Q: What does the starting design look like on its target? The target is an EVE domain-containing protein from an unclassified Conexibacter, possibly just one domain of it.

Target sequence: MSTTWVLTCSPENYAATRAHAFGAIGIKQRNRRRASRIAVDDRVVLYLTGLQELAASVVVTGALTPNDELIWPDRSGTIDIYPWRFPTRPEHVPDEAEWIPAATLVDALDHIQKWPRAHWTLAFQGQLRPVSAHDEQVLVERLRAAETATVGS

Starting minibinder: SEMDPEDVQQQIYDLTGLLKAISRIIRALYREIRETRARGSSPGNRARVADLFRQIRELERLAIRFSRRLRELLPMRARNRREEAARQ

A: Every structure and outcome here is computed, and none is measured. The binder uses two helices. Near its N-terminus, D4, E6, D7 and D14 form salt bridges with a basic patch, the target's R32, R33 and R34. Farther along, mostly nonpolar side chains from both helices cover the target's W115, P116, H119 and L122.

Q: How does the binder fare with Q10P, L18A and E58K? In helix 1, Q10 hydrogen-bonds to the target's N31 and R30 backbone, and L18 touches target W115 and Q125. In helix 2, E58 rests against target P116.

A: This mutant ranks far worse than the start, with no reliable pose. Proline may disrupt the helix and alanine leave a gap, but the effects cannot be separated.

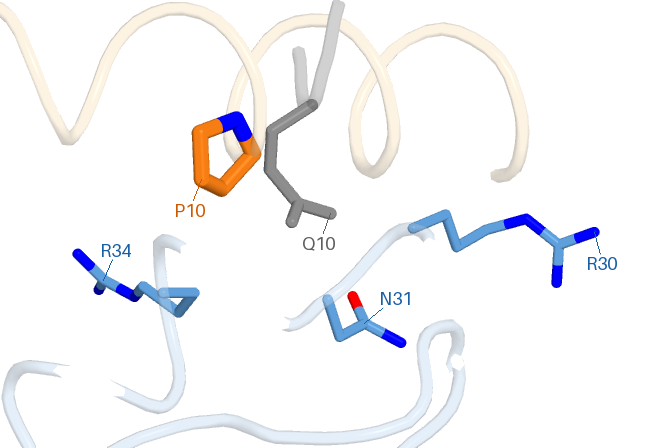
Q10P beside target R30, N31 and R34, with the old side chain gray, the new one orange and target residues blue. These views use one predicted model apiece and draw its polar contacts as dashes; the text counts only contacts that most of the models share.

Q: What about E6D, E58K and L59I? E6 pairs with target R32, E58 meets target P116, and L59 lies against target H119.

A: By the model, binding is far less likely, and the binder's placement is uncertain. Aspartate keeps the charge, though it may lack the reach.

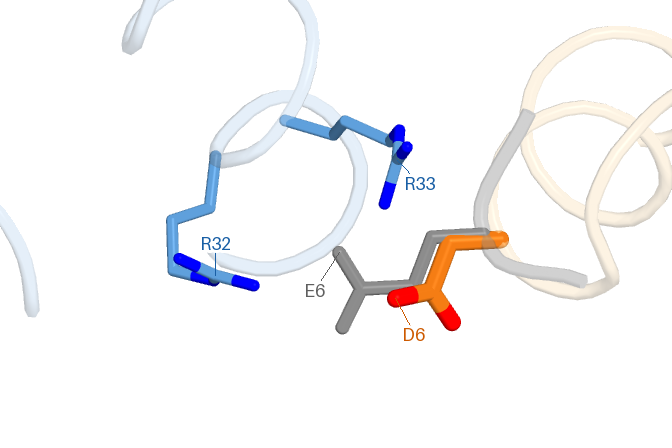
E6D beside target R32 and R33.

Q: Suppose E6D comes with Q55L instead? Q55, in helix 2, touches target A118 and hydrogen-bonds to target H119.

A: The pair is expected to reduce affinity sharply, and no dependable complex emerges. Leucine's side chain cannot make that hydrogen bond, which may contribute.

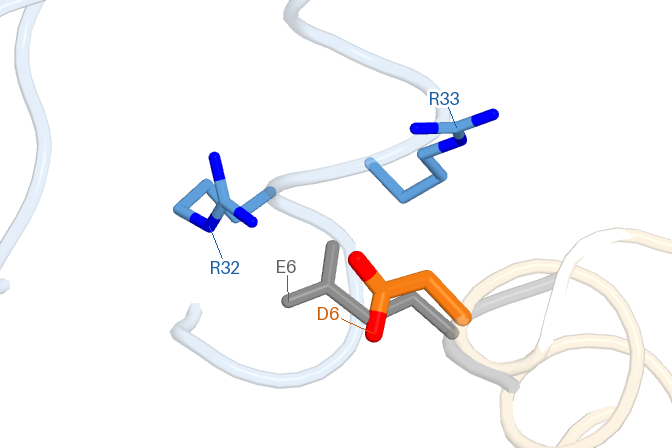
E6D, laid onto the earlier design's pose, near target R32 and R33.

Q: And Q10Y with Q55L, replacing the glutamines that bond to target N31 and H119?

A: That ranks far worse too, without a trustworthy pose. Q55L is shared with the previous mutant, but a bulky tyrosine at the basic patch could also be responsible.

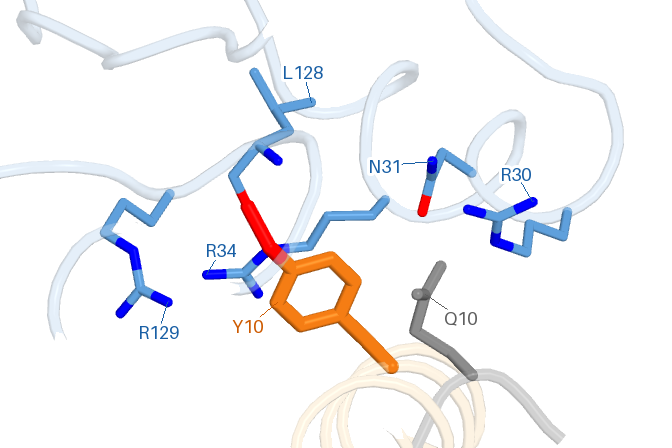
Q10Y among target R30, N31, R34, L128 and R129.

Q: What do D4T, I22M and Q55K do? D4, in the opening loop, pairs with target R33, I22 contacts target L122, and Q55 bonds to target H119.

A: The model finds this mutant much less likely to bind and cannot place it firmly. Removing an acid and adding a base plausibly suits this arginine-rich site poorly.

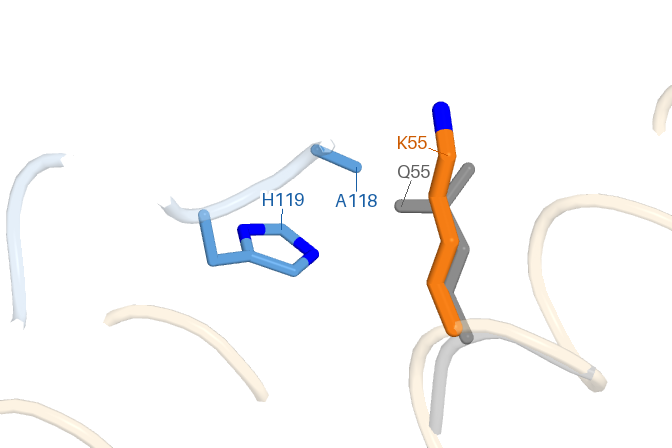
Q55K, laid onto the earlier design's pose, near target A118 and H119.

Q: How about S1N and N80Q? Neither the first residue nor N80, late in helix 2, keeps contact with the target.

A: The mutant ranks better and becomes the running best, so both replacements carry forward. Neither new residue makes a lasting contact, leaving the gain unexplained.

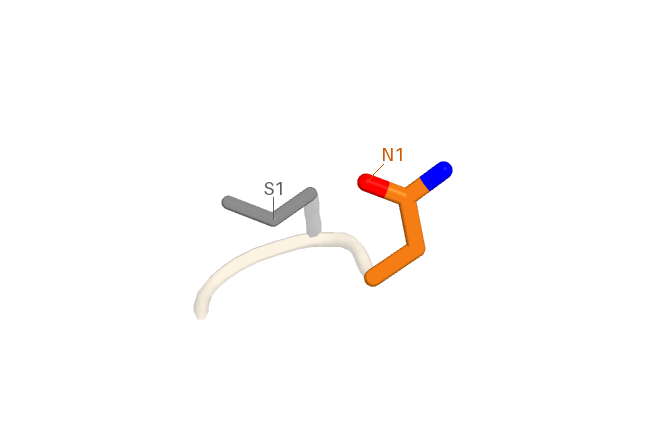
S1N, with no target residue close enough to draw.

Q: On that background, what of T16E, L18Y and L62M? T16 has no steady partner, L18 touches target W115 and Q125, and L62 touches target P116.

A: Together they are expected to enhance affinity, and all three join the running best. Y18 keeps the same partners, while M62 also reaches target W115. Binder D7 gains a salt bridge to target R37, and binder Q10 loses its bond to target N31. Tyrosine may cover the tryptophan more fully, and E16, still without a partner, may help through its charge.

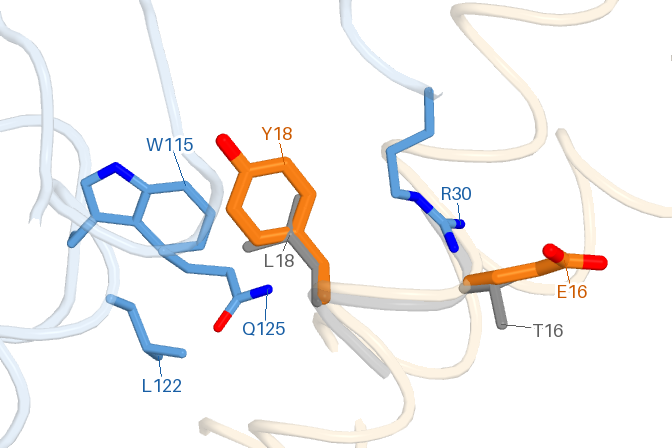
L18Y and T16E with target R30, W115, L122 and Q125.

Q: What happens with E16Y and E58R? Of the two glutamates, only E58 touches the target, at P116.

A: They rank far worse than the running best. Y16 has no steady contact, and R58 still meets target P116. Binder Q10 regains its bond to target N31 but loses one to the target's R34 backbone. With contacts so similar, the shift toward positive charge is a plausible cause.

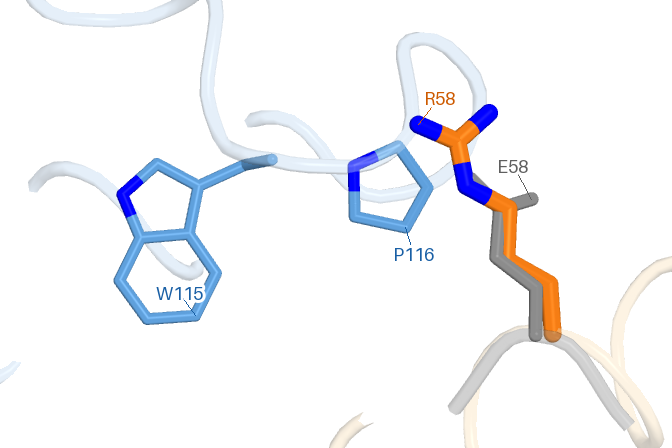
E58R beside target W115 and P116.

Q: And I22K, L29Q and E58D? These binder positions lie against the target's L122, H119 and P116, respectively.

A: Predicted affinity is greatly reduced, and the pose is unreliable. Charged or polar groups at 22 and 29 probably spoil the nonpolar face of helix 1.

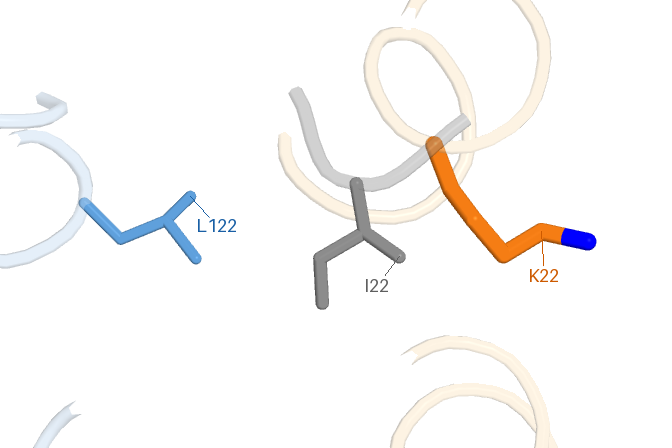
I22K, laid onto the earlier design's pose, near target L122.

Q: What about D7S, A21I and I22Q? D7 bridges to target R33 and R37, A21 touches target Q125, and I22 touches target L122.

A: Binding becomes far less likely, by the model, with no convincing arrangement. Lost charge at 7, crowding at 21 or polarity at 22 could each matter.

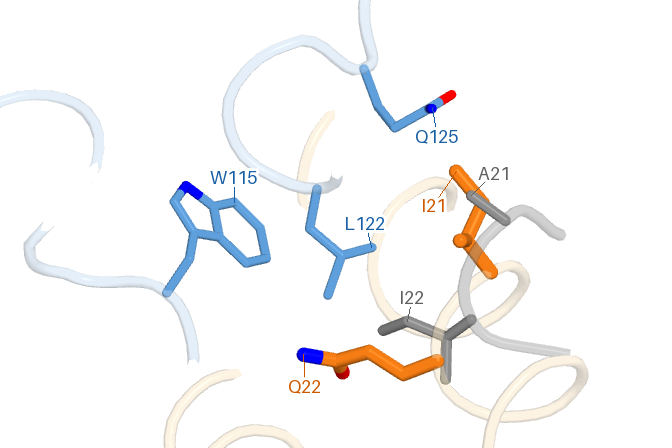
A21I and I22Q with target W115, L122 and Q125.

Q: How do R24P, I25M and L29F compare? R24 has no steady contact, I25 sits against target H119 and L122, and L29 shares that histidine.

A: They rank far worse, and the model settles on no pose. A proline within helix 1 may distort it, so this says little about the other two replacements.

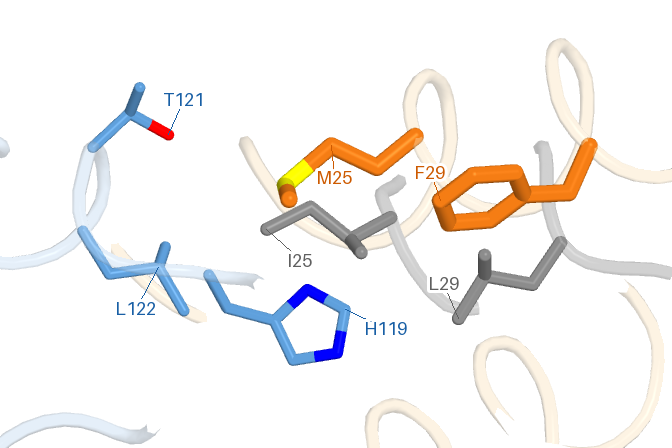
I25M and L29F with target H119, T121 and L122.

Q: What follows from E6Q, Y18I and F66Y? E6 now bridges to target R32 and R33, while Y18 and F66 both touch target W115.

A: This set is expected to reduce affinity. Q6 trades the salt bridges for a hydrogen bond to target R33. I18 touches target W115, L122 and Q125, and Y66 stays on the tryptophan. Weaker charge pairing may be the cost, though losing the ring at 18 could count too.

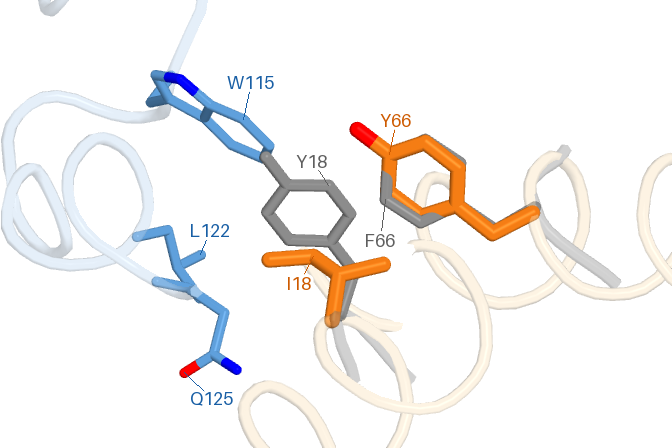
Y18I and F66Y with target W115, L122 and Q125.

Q: And Y13D, Q55L and E58S? Y13 leans on target R30, Q55 bonds to target H119, and E58 meets target P116.

A: The mutant is far less likely to bind, by the model, and has no reliable placement. Q55L again accompanies a large drop, which suggests the glutamine matters without proving it.

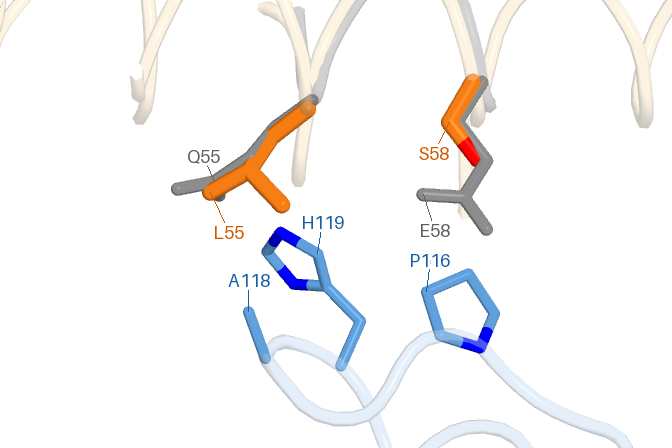
Q55L and E58S with target P116, A118 and H119.

Q: Suppose G17I comes with the reversions Y18L and M62L? G17 only grazes target Q125, while Y18 and M62 both reach target W115.

A: The result ranks far worse. I17 merely brushes target Q125 and G126, L18 keeps the tyrosine's partners, and L62 touches only target P116. Binder Q10 loses its bond to the target's R34 backbone. Added bulk at 17 or the missing ring at 18 may shift helix 1.

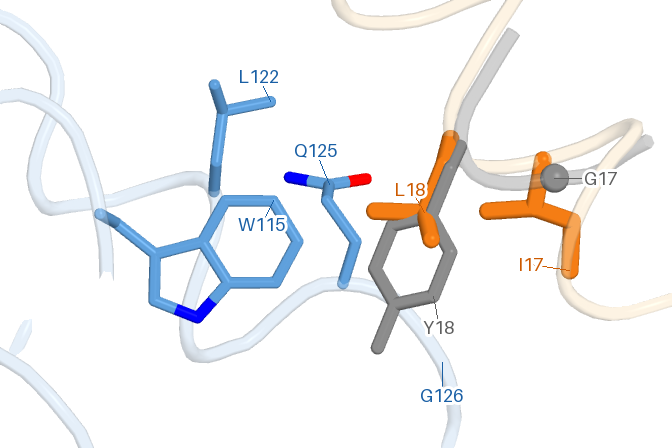
Y18L and G17I with target W115, L122, Q125 and G126.

Q: What if Y18L comes with Y13D and R48Y? Y18 covers target W115 and Q125, Y13 leans on target R30, and R48 in helix 2 has no steady partner.

A: A large reduction in affinity is expected. D13 hardly reaches target R30, L18 keeps the same partners, and Y48 finds none. Binder Q10 loses its bond to the target's R34 backbone, and binder A21 leaves target Q125. Extra negative charge apparently cannot make up for removing both interface tyrosines.

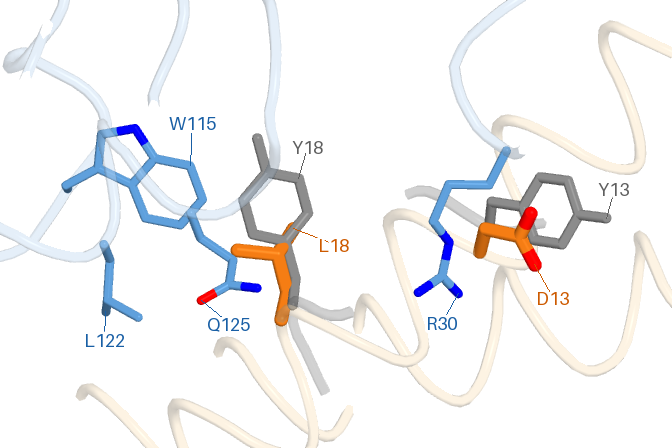
Y18L and Y13D with target R30, W115, L122 and Q125.

Q: How about E16I, A21R and L29K? E16 has no steady contact, A21 meets target Q125, and L29 meets target H119.

A: They rank far worse and give no credible pose. Long basic side chains may both crowd the interface and repel the target's arginines.

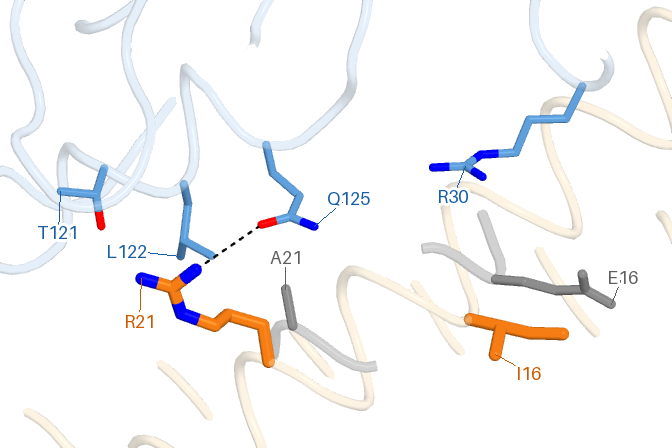
A21R and E16I with target R30, T121, L122 and Q125.

Q: What do Q11E, M62V and I64T do? Only M62 steadily touches the target, at W115 and P116.

A: By the model, this mutant is more likely to bind, and it becomes the running best. V62 touches only target P116, E11 and T64 have no lasting partners, and binder Q55 regains contact with target A118. Reaching the tryptophan from 62 thus seems dispensable. Added negative charge may help, but no replacement is isolated.

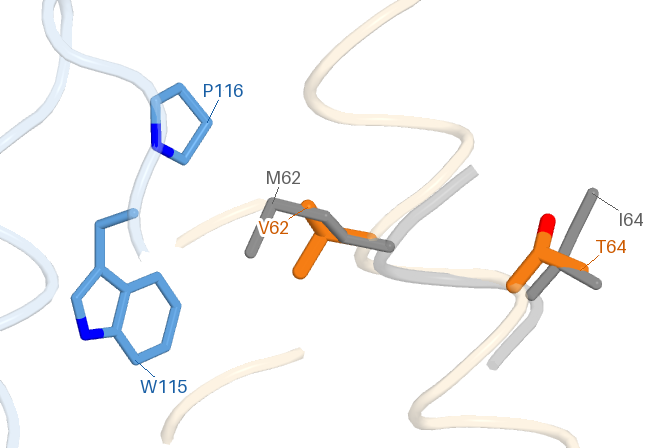
M62V and I64T with target W115 and P116.

Q: And E16A, A21T and I25N? E16 still lacks a partner, A21 touches target Q125, and I25 lies against target H119 and L122.

A: This ranks worse than the running best. A16 makes no steady contact. T21 touches target L122 and, like the binder's G17 backbone, hydrogen-bonds to target Q125, while N25 bonds to target H119. Binder Q10, however, loses its bonds to the target's R30 and R34 backbones. The new polar contacts probably do not repay the losses of those bonds, nonpolar contact and charge.

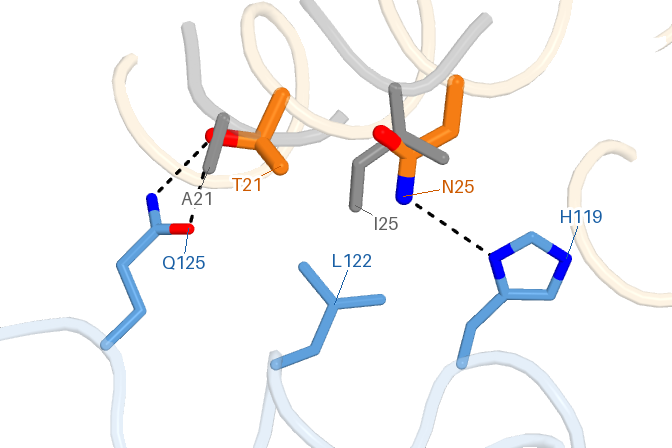
A21T and I25N with target H119, L122 and Q125.

Q: Which design is best overall?

A: It carries S1N, Q11E, T16E, L18Y, L62V, I64T and N80Q relative to the start. It ranks far better than the start, and its interface is confidently predicted.

Final sequence: NEMDPEDVQQEIYDLEGYLKAISRIIRALYREIRETRARGSSPGNRARVADLFRQIRELERVATRFSRRLRELLPMRARQRREEAARQ

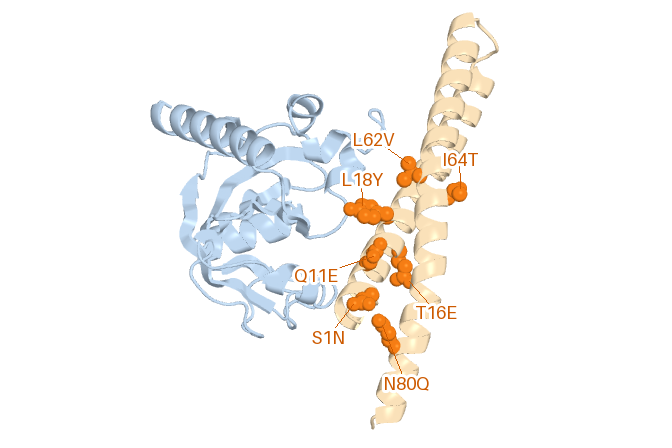
The whole final complex, with the target pale blue, the binder pale orange and side chains that differ from the start as orange spheres.

Q: What does this target want from a binder?

A: The predictions favor acids at binder positions 4, 6, 7 and 14, facing the target's R32, R33, R34 and R37. Beside them, binder Q10 bonds to the target backbone and binder Y13 lies against target R30. At the other patch, they favor aromatic Y18 and F66 on target W115, small residues at 17 and 21, and aliphatic I22, I25, L29 and L59 around target H119 and L122. Binder Q55 bonds to that histidine, while E58 and a nonpolar residue at 62 cover target P116.

They disfavor prolines within helix 1, added positive charge and polar replacements on the nonpolar face. Because the replacements come in groups, each preference at a single position remains an inference.